The target was the STAS/SEC14 domain-containing protein from Geobacter sp. FeAm09.

Target sequence: MTILPHVHDTRSLTVFTAKGELTFDGQMAALRDFYNGTPTADVIWDLRMTSGNRISVVELRKIVVFIKQYADRRPPGRTALVSADNLDFGWGRVVEMYAEIENLPWHIRTFSSMSEATRWING

Starting nanobody, numbered sequentially: QVQLQESGGGLVQAGGSLRLSCKASGITFPINLNTWYRQAPGKERELVALIDIEGISNTVDSVKGRFTISRDNVQNTVYLEMNNLKPEDTAVYYCNAYSDSRRRFYWGQGTQVTVSS

The two are predicted to dock like this:
């Protein structure tokens, strides 16, 4: 699993590009680097090149709880999840609903295209 | 073999209520996440509600306050209580079970809910 960040100066935006299977350890490593650095207000997770999901439901909850601990370290903003149709059980929707339960200060939404996600981030 | 069977759908007047059931059989492992999806004619399947093994649940905004998901671990049954039904709730409703240990989704065949004005 490869996750590569790219920060966009003009937007305070970080884009993560993931490849291969999503793993808990890979996801946590990317999140630790992001939140221990200088997090941007807006984030896009481009998951279109992923081949599957190895993150369990228990691990998904741990991820949400982890990012909640950094609620005051990231400026208010938006997180977009962009996935191909076959992560399309709606794991992005599950993340959105857990984020709501934990009262995360960022708006999290899922999209099927980068253009829709970028439009939402800009709007 | 794991099988999910939905029941409780049907025709109901707007403002009415239905309770959908999803009974699982052939389960010999924990189910970590149960969800209800719906698909209206000409639309994509959409998530409606979820409940996890710890009993944490949520519903999408369009049904918030009207639909409630619950789980009975003794009966291996998941319920969707639907109140104050609207014509736009008309869809085939599908239940889904996901197991972390199997890393598999199990789908029911769906039950029709039709809400008339």

All complexes were modelled, so structures and binding outcomes alike were predictions rather than measurements.

The first mutant changed the binder's aspartate 52 to glutamate, tyrosine 98 to aspartate and arginine 103 to tyrosine. Asp52 had bonded to target Arg61 and Tyr98, the binder's own Tyr98 had rested on target Val57 and Trp91, and Arg103 had lain near target Arg54. The mutant came out far behind the starting design, the initial reference, in the prediction. It had no reliable pose, perhaps because a charge replaced a ring against nonpolar side chains.

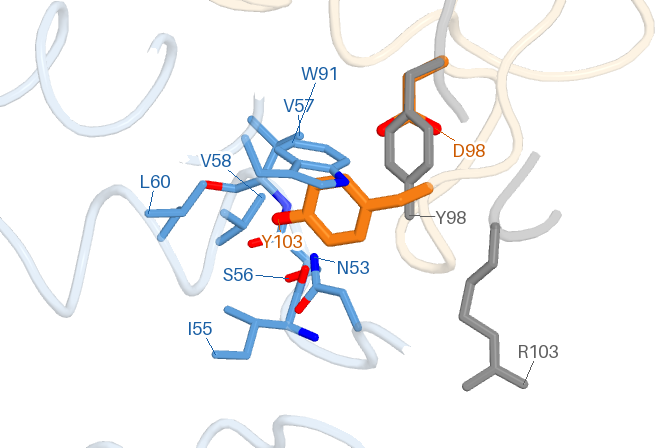
Binder Tyr103 and Asp98 (orange, old side chains gray) overlaid on the reference pose, with target Asn53, Val57 and Trp91 (blue). The close-ups each come from a single predicted structure, whose polar contacts are dashed; the text goes by what most predictions agree on, which may be fewer bonds.

Next, binder tyrosine 98 went to threonine and aspartate 100 to threonine. Asp100 had touched target Ser56 and hydrogen-bonded to the target's Val57 backbone. This was a far poorer predicted binder and could not be placed with confidence. Both substitutions plausibly removed support around Val57.

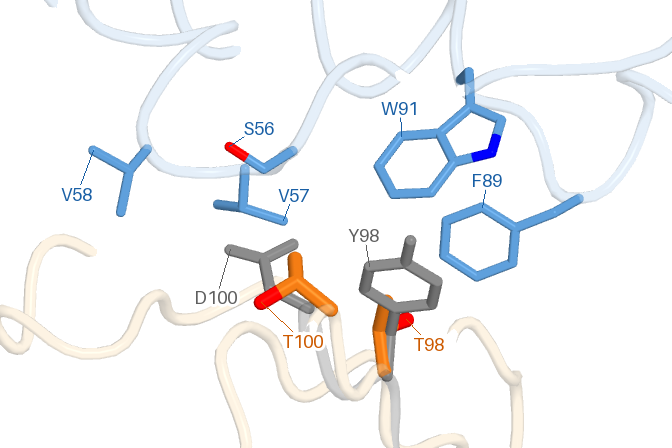
Binder Thr98 and Thr100 overlaid on the reference pose, with target Ser56, Val57 and Trp91.

Another mutant changed binder leucine 33 to isoleucine, aspartate 52 to glutamate and asparagine 58 to alanine. Leu33 had contacted target Val57, Phe89 and Val94, while Asn58 had hydrogen-bonded to target Met97 and Glu100. It came out behind in the prediction. Glu52 kept the aspartate's bonds, but the pose shifted, with Ile33 leaving Phe89 for target Met97 and Tyr98. Isoleucine's different branching may have contributed.

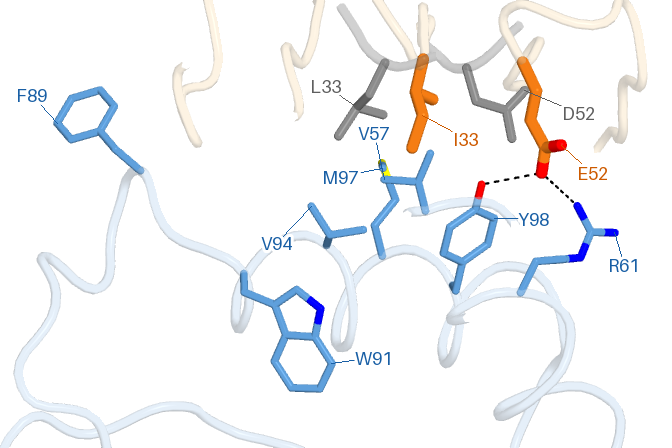
Binder substitutions Ile33 and Glu52 with target Val57, Arg61, Val94 and Tyr98.

Binder leucine 50 to isoleucine was paired with arginine 103 to leucine. Leu50 had lain against target Val94 and Met97. The pair made a poorer predicted binder. Ile50 kept both partners and Leu103 only grazed target Arg54, but binder Asn58 lost its bond to the Met97 backbone. The contacts gave no clear cause.

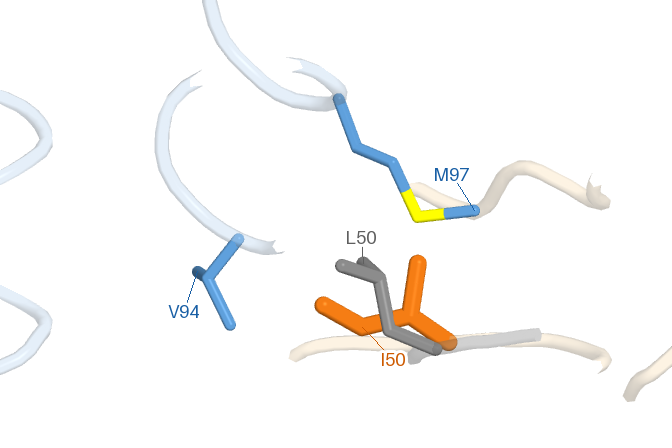
Binder substitution Ile50 with target Val94 and Met97.

Changing leucine 33 to threonine and tyrosine 98 to asparagine altered two binder residues that had leaned on target Val57. The prediction put this mutant far behind, with no dependable pose. Small polar groups probably covered that hydrophobic surface poorly.

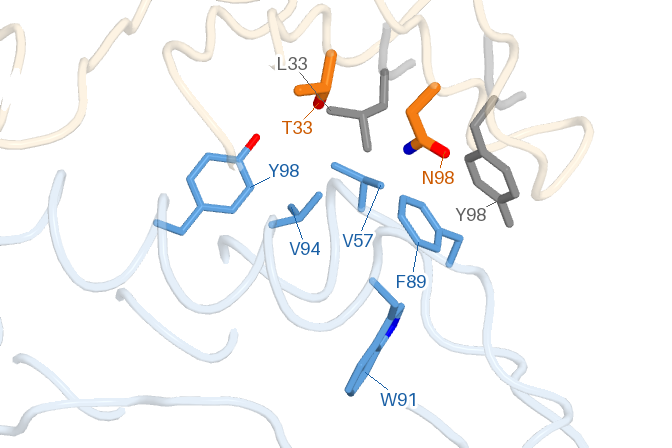
Binder substitutions Thr33 and Asn98 with target Val57, Trp91 and Val94.

Binder leucine 33 then went to tryptophan, threonine 35 to glutamine and serine 57 to glycine. Thr35 had shared target Phe89 with Leu33, whereas Ser57 had scarcely reached target Ile101. The result was a far poorer predicted binder of uncertain placement. Crowding near Phe89 was one possible cause.

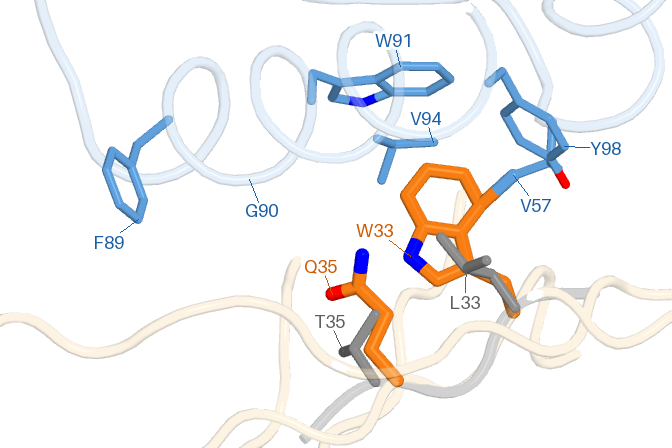
Binder substitutions Trp33 and Gln35 with target Val57, Phe89 and Val94.

Binder threonine 35 to tyrosine and aspartate 100 to isoleucine replaced contacts with target Phe89 and Val57, respectively. This mutant came out far behind in the prediction, and no trustworthy pose emerged. Isoleucine's side chain could not accept a backbone hydrogen bond, and tyrosine may have been too bulky.

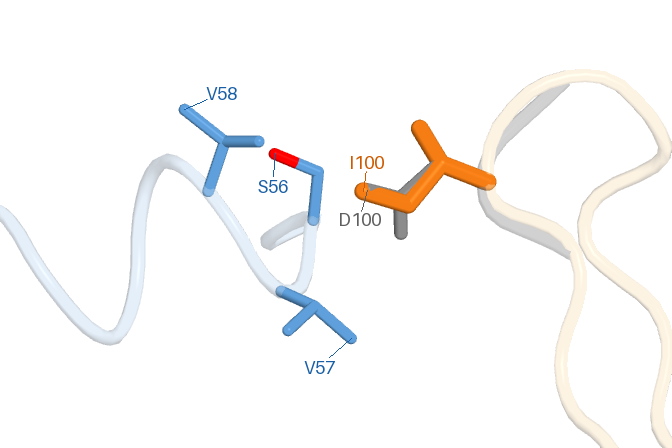
Binder Ile100 overlaid on the reference pose, with target Ser56, Val57 and Val58.

The next substitutions were binder asparagine 32 to aspartate and asparagine 58 to glycine. Asn32 had touched target Val57, and Asn58 had engaged target Met97, Glu100 and Ile101. The mutant came out ahead in the prediction and became the reference. Asp32 stayed on Val57, Gly58 made little contact, and binder Leu50 and Trp107 gained target Tyr98 and Phe89, respectively. Asn58's hydrogen bonds thus seemed dispensable, and removing its side chain may have let the nonpolar surfaces settle together.

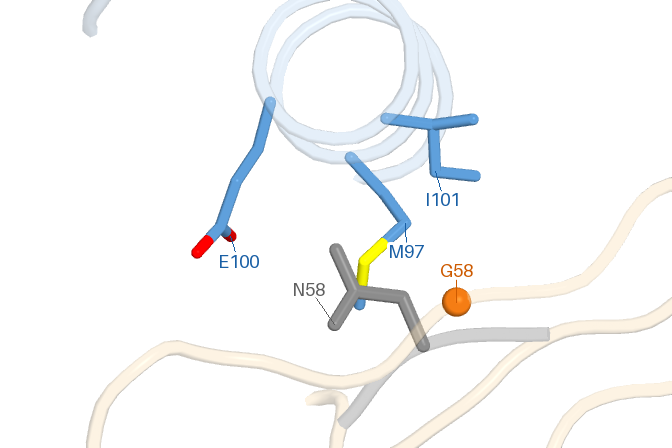
Binder substitution Gly58 with target Met97, Glu100 and Ile101.

On that background, binder leucine 33 went to tyrosine and threonine 59 to alanine. Leu33 had sat against target Val57 and Val94, while Thr59 had only skirted target Met97 and Glu100. A far poorer predicted binder resulted. Tyr33 kept the same partners and Ala59 remained peripheral, so the contacts did not explain the drop, though the ring may have fitted badly.

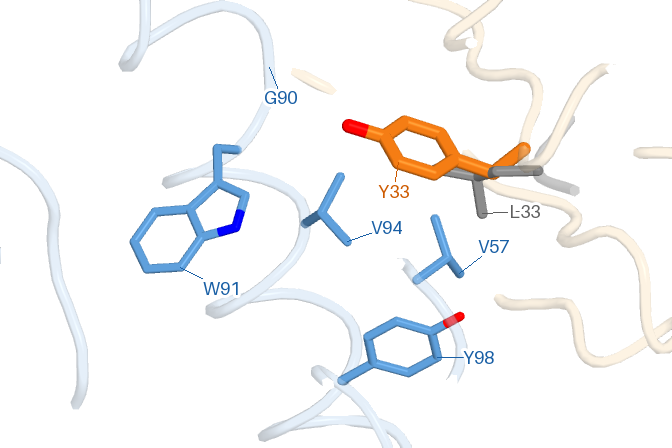
Binder substitution Tyr33 with target Val57, Trp91 and Val94.

Binder glutamate 54 to glutamine and arginine 103 to glutamine removed two charges. Glu54 had touched target Val58 and salt-bridged target Arg61; Arg103 had bonded to the target's Asn53 backbone, near its Arg54. The mutant came out about level in the prediction, and the reference stayed. Both glutamines made little contact, suggesting that the old interactions mattered little or that relieved repulsion offset their loss.

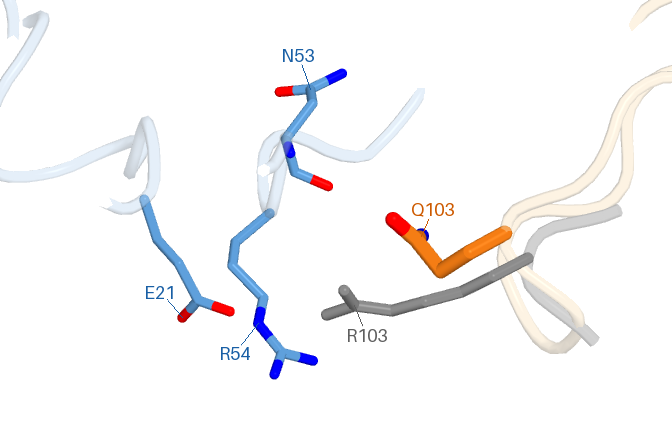
Binder substitution Gln103 with target Glu21, Asn53 and Arg54.

Binder aspartate 100 to serine came with phenylalanine 105 to tyrosine. Asp100 had held the target's Val57 backbone, and Phe105 had covered target Phe89 and Trp91. In the prediction, the mutant fell behind. Tyr105 gained a hydrogen bond to the Phe89 backbone, but Ser100 hardly reached the target, and binder positions 98 and 105 both lost Trp91. Those losses probably outweighed the gain.

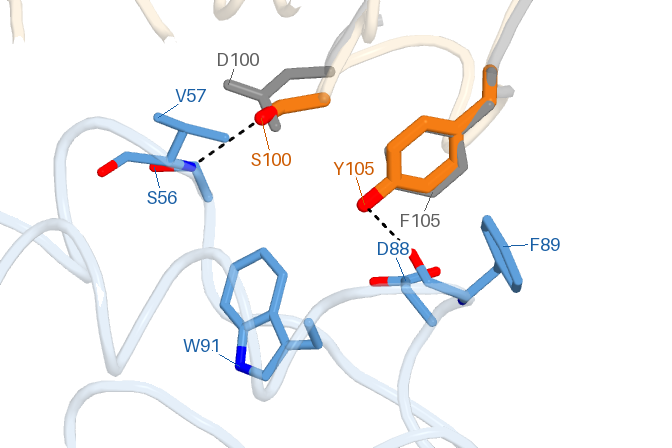
Binder substitutions Ser100 and Tyr105 with target Val57, Phe89 and Trp91.

Three binder side chains then grew: aspartate 32 to leucine, leucine 33 to tyrosine and leucine 50 to tyrosine. Between them, the originals had touched target Val57, Val94, Met97 and Tyr98. This was a far poorer predicted binder. The pose shifted, taking positions 32 and 33 off Val57, and Tyr50 hydrogen-bonded to target Arg61 while binder Glu54 lost its salt bridge there. The added bulk likely displaced the binder.

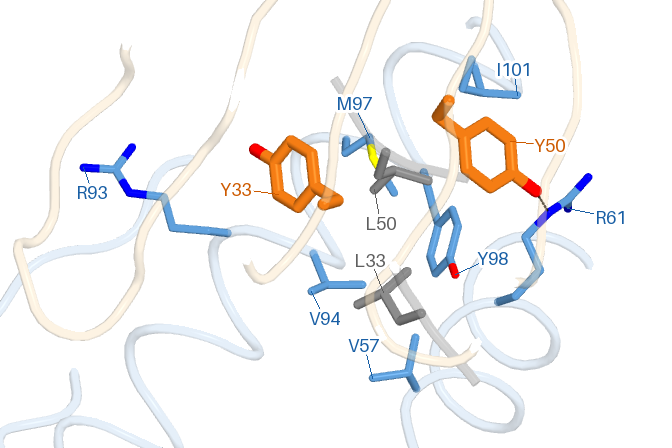
Binder substitutions Tyr33 and Tyr50 with target Arg61, Val94 and Met97.

Binder isoleucine 56 went to valine, serine 57 to histidine and phenylalanine 105 to asparagine. Ile56 had rested on target Arg61, Ser57 had brushed target Ile101, and Phe105 had met target Phe89 and Trp91. A better predicted binder, this mutant became the reference. Val56 added target Tyr98 and Ile101, whereas His57 and Asn105 made little contact. A closer fit against the helix may have outweighed losing the aromatic ring.

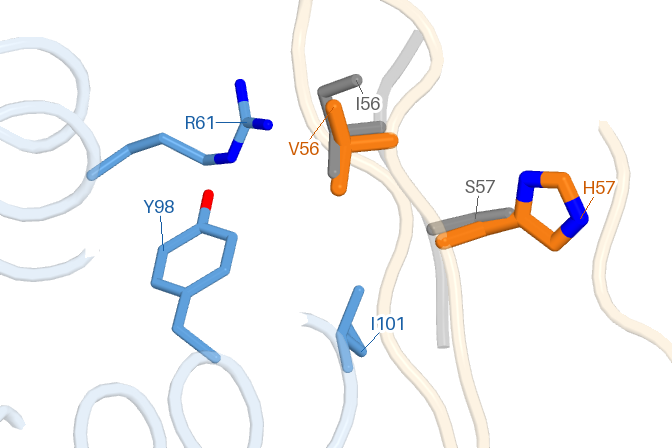
Binder substitutions Val56 and His57 with target Arg61, Tyr98 and Ile101.

Binder leucine 33 to tryptophan returned, alongside arginine 103 to valine. Leu33 had touched target Val57 and Val94; Arg103 had bonded to target Asn53 and, in this reference, salt-bridged target Asp88. The mutant came out far behind in the prediction, without a convincing pose. That fitted limited room at position 33, although losing the arginine could also have mattered.

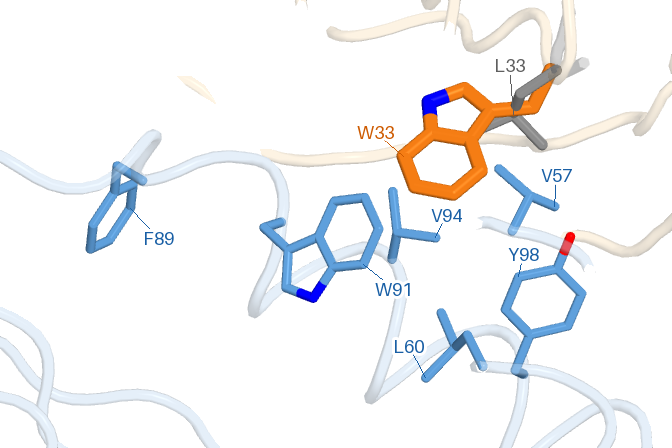
Binder substitution Trp33 with target Val57, Trp91 and Val94.

Another mutant changed binder tyrosine 98 to arginine and asparagine 105 to glutamine. The tyrosine had lain against target Val57, Asp88 and Phe89, the last of which Asn105 had just grazed. The prediction put it ahead, making it the reference. Arg98 salt-bridged Asp88 and lay on target Trp91, Gln105 hydrogen-bonded to Asp88, and both bonded to the Phe89 backbone. Unlike the short residues tried at 98, arginine plausibly combined packing length with a complementary charge, though glutamine may have shared the credit.

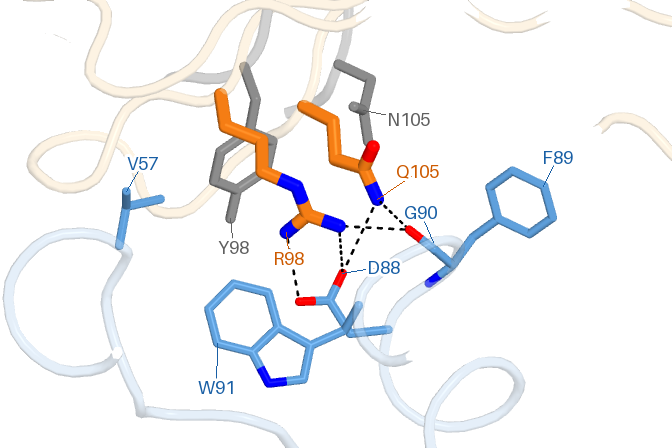
Binder substitutions Arg98 and Gln105 with target Asp88, Phe89 and Trp91.

Binder aspartate 100 to asparagine was then combined with glutamine 105 to lysine. Asp100 had bonded to the backbone of target Val57 and Val58, and Gln105 to target Asp88 and Phe89. The combination was a poorer predicted binder. Lys105 salt-bridged Asp88 and kept the Phe89 bond, but Asn100 touched only target Ser56. A carboxylate probably suited the backbone amides at the start of that helix better.

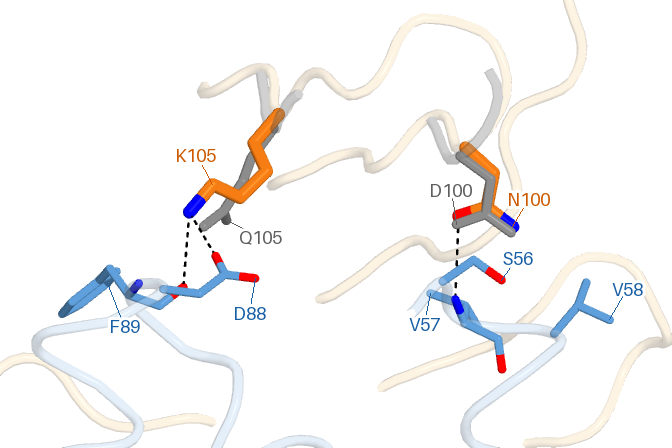
Binder substitutions Asn100 and Lys105 with target Ser56, Val57, Asp88 and Phe89.

Binder leucine 33 went to valine and valine 56 to isoleucine. Leu33 had spanned target Val57 and Val94, and Val56 had met target Tyr98 and Ile101. This mutant came out behind in the prediction. Val33 missed Val94, Ile56 traded target Tyr98 for target Arg61, and binder Asp52 lost its salt bridge to that arginine. Either substitution could have loosened the fit.

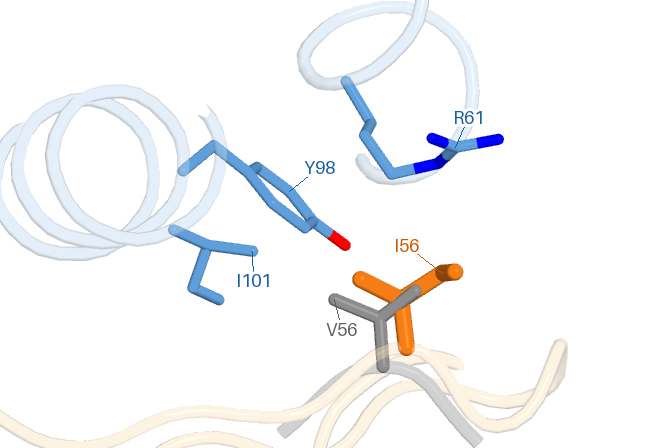
Binder substitution Ile56 with target Arg61, Tyr98 and Ile101.

The best design carried Asp32, Val56, His57, Gly58, Arg98 and Gln105. It was a far better predicted binder than the start, with a confidently modelled interface.

Final sequence: QVQLQESGGGLVQAGGSLRLSCKASGITFPIDLNTWYRQAPGKERELVALIDIEGVHGTVDSVKGRFTISRDNVQNTVYLEMNNLKPEDTAVYYCNARSDSRRRQYWGQGTQVTVSS

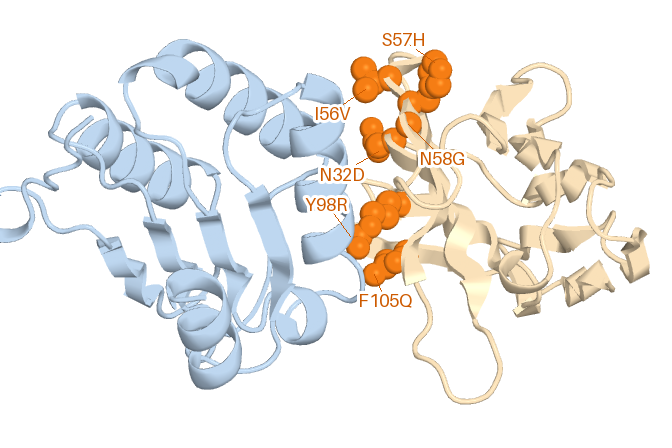
The final complex, with the target pale blue, the binder pale orange and substituted side chains as orange spheres.

The predictions favored modest aliphatic side chains against the target's helices: binder Leu33 on target Val57 and Val94, Leu50 on target Val94, Met97 and Tyr98, and Val56 on target Tyr98 and Ile101, with binder Gly58 nearby. Around this core they favored matched polar groups: binder Asp52 for target Arg61, Asp100 for the backbone of target Val57 and Val58, and long hydrogen-bond donors, Arg98 and Gln105, for the target's Asp88 and Phe89 loop. They disfavored mutants that replaced Leu33, Leu50 or Asp100, enlarged Thr35, or put a short side chain at binder position 98. Because substitutions always came in groups, each single-position preference remained an inference.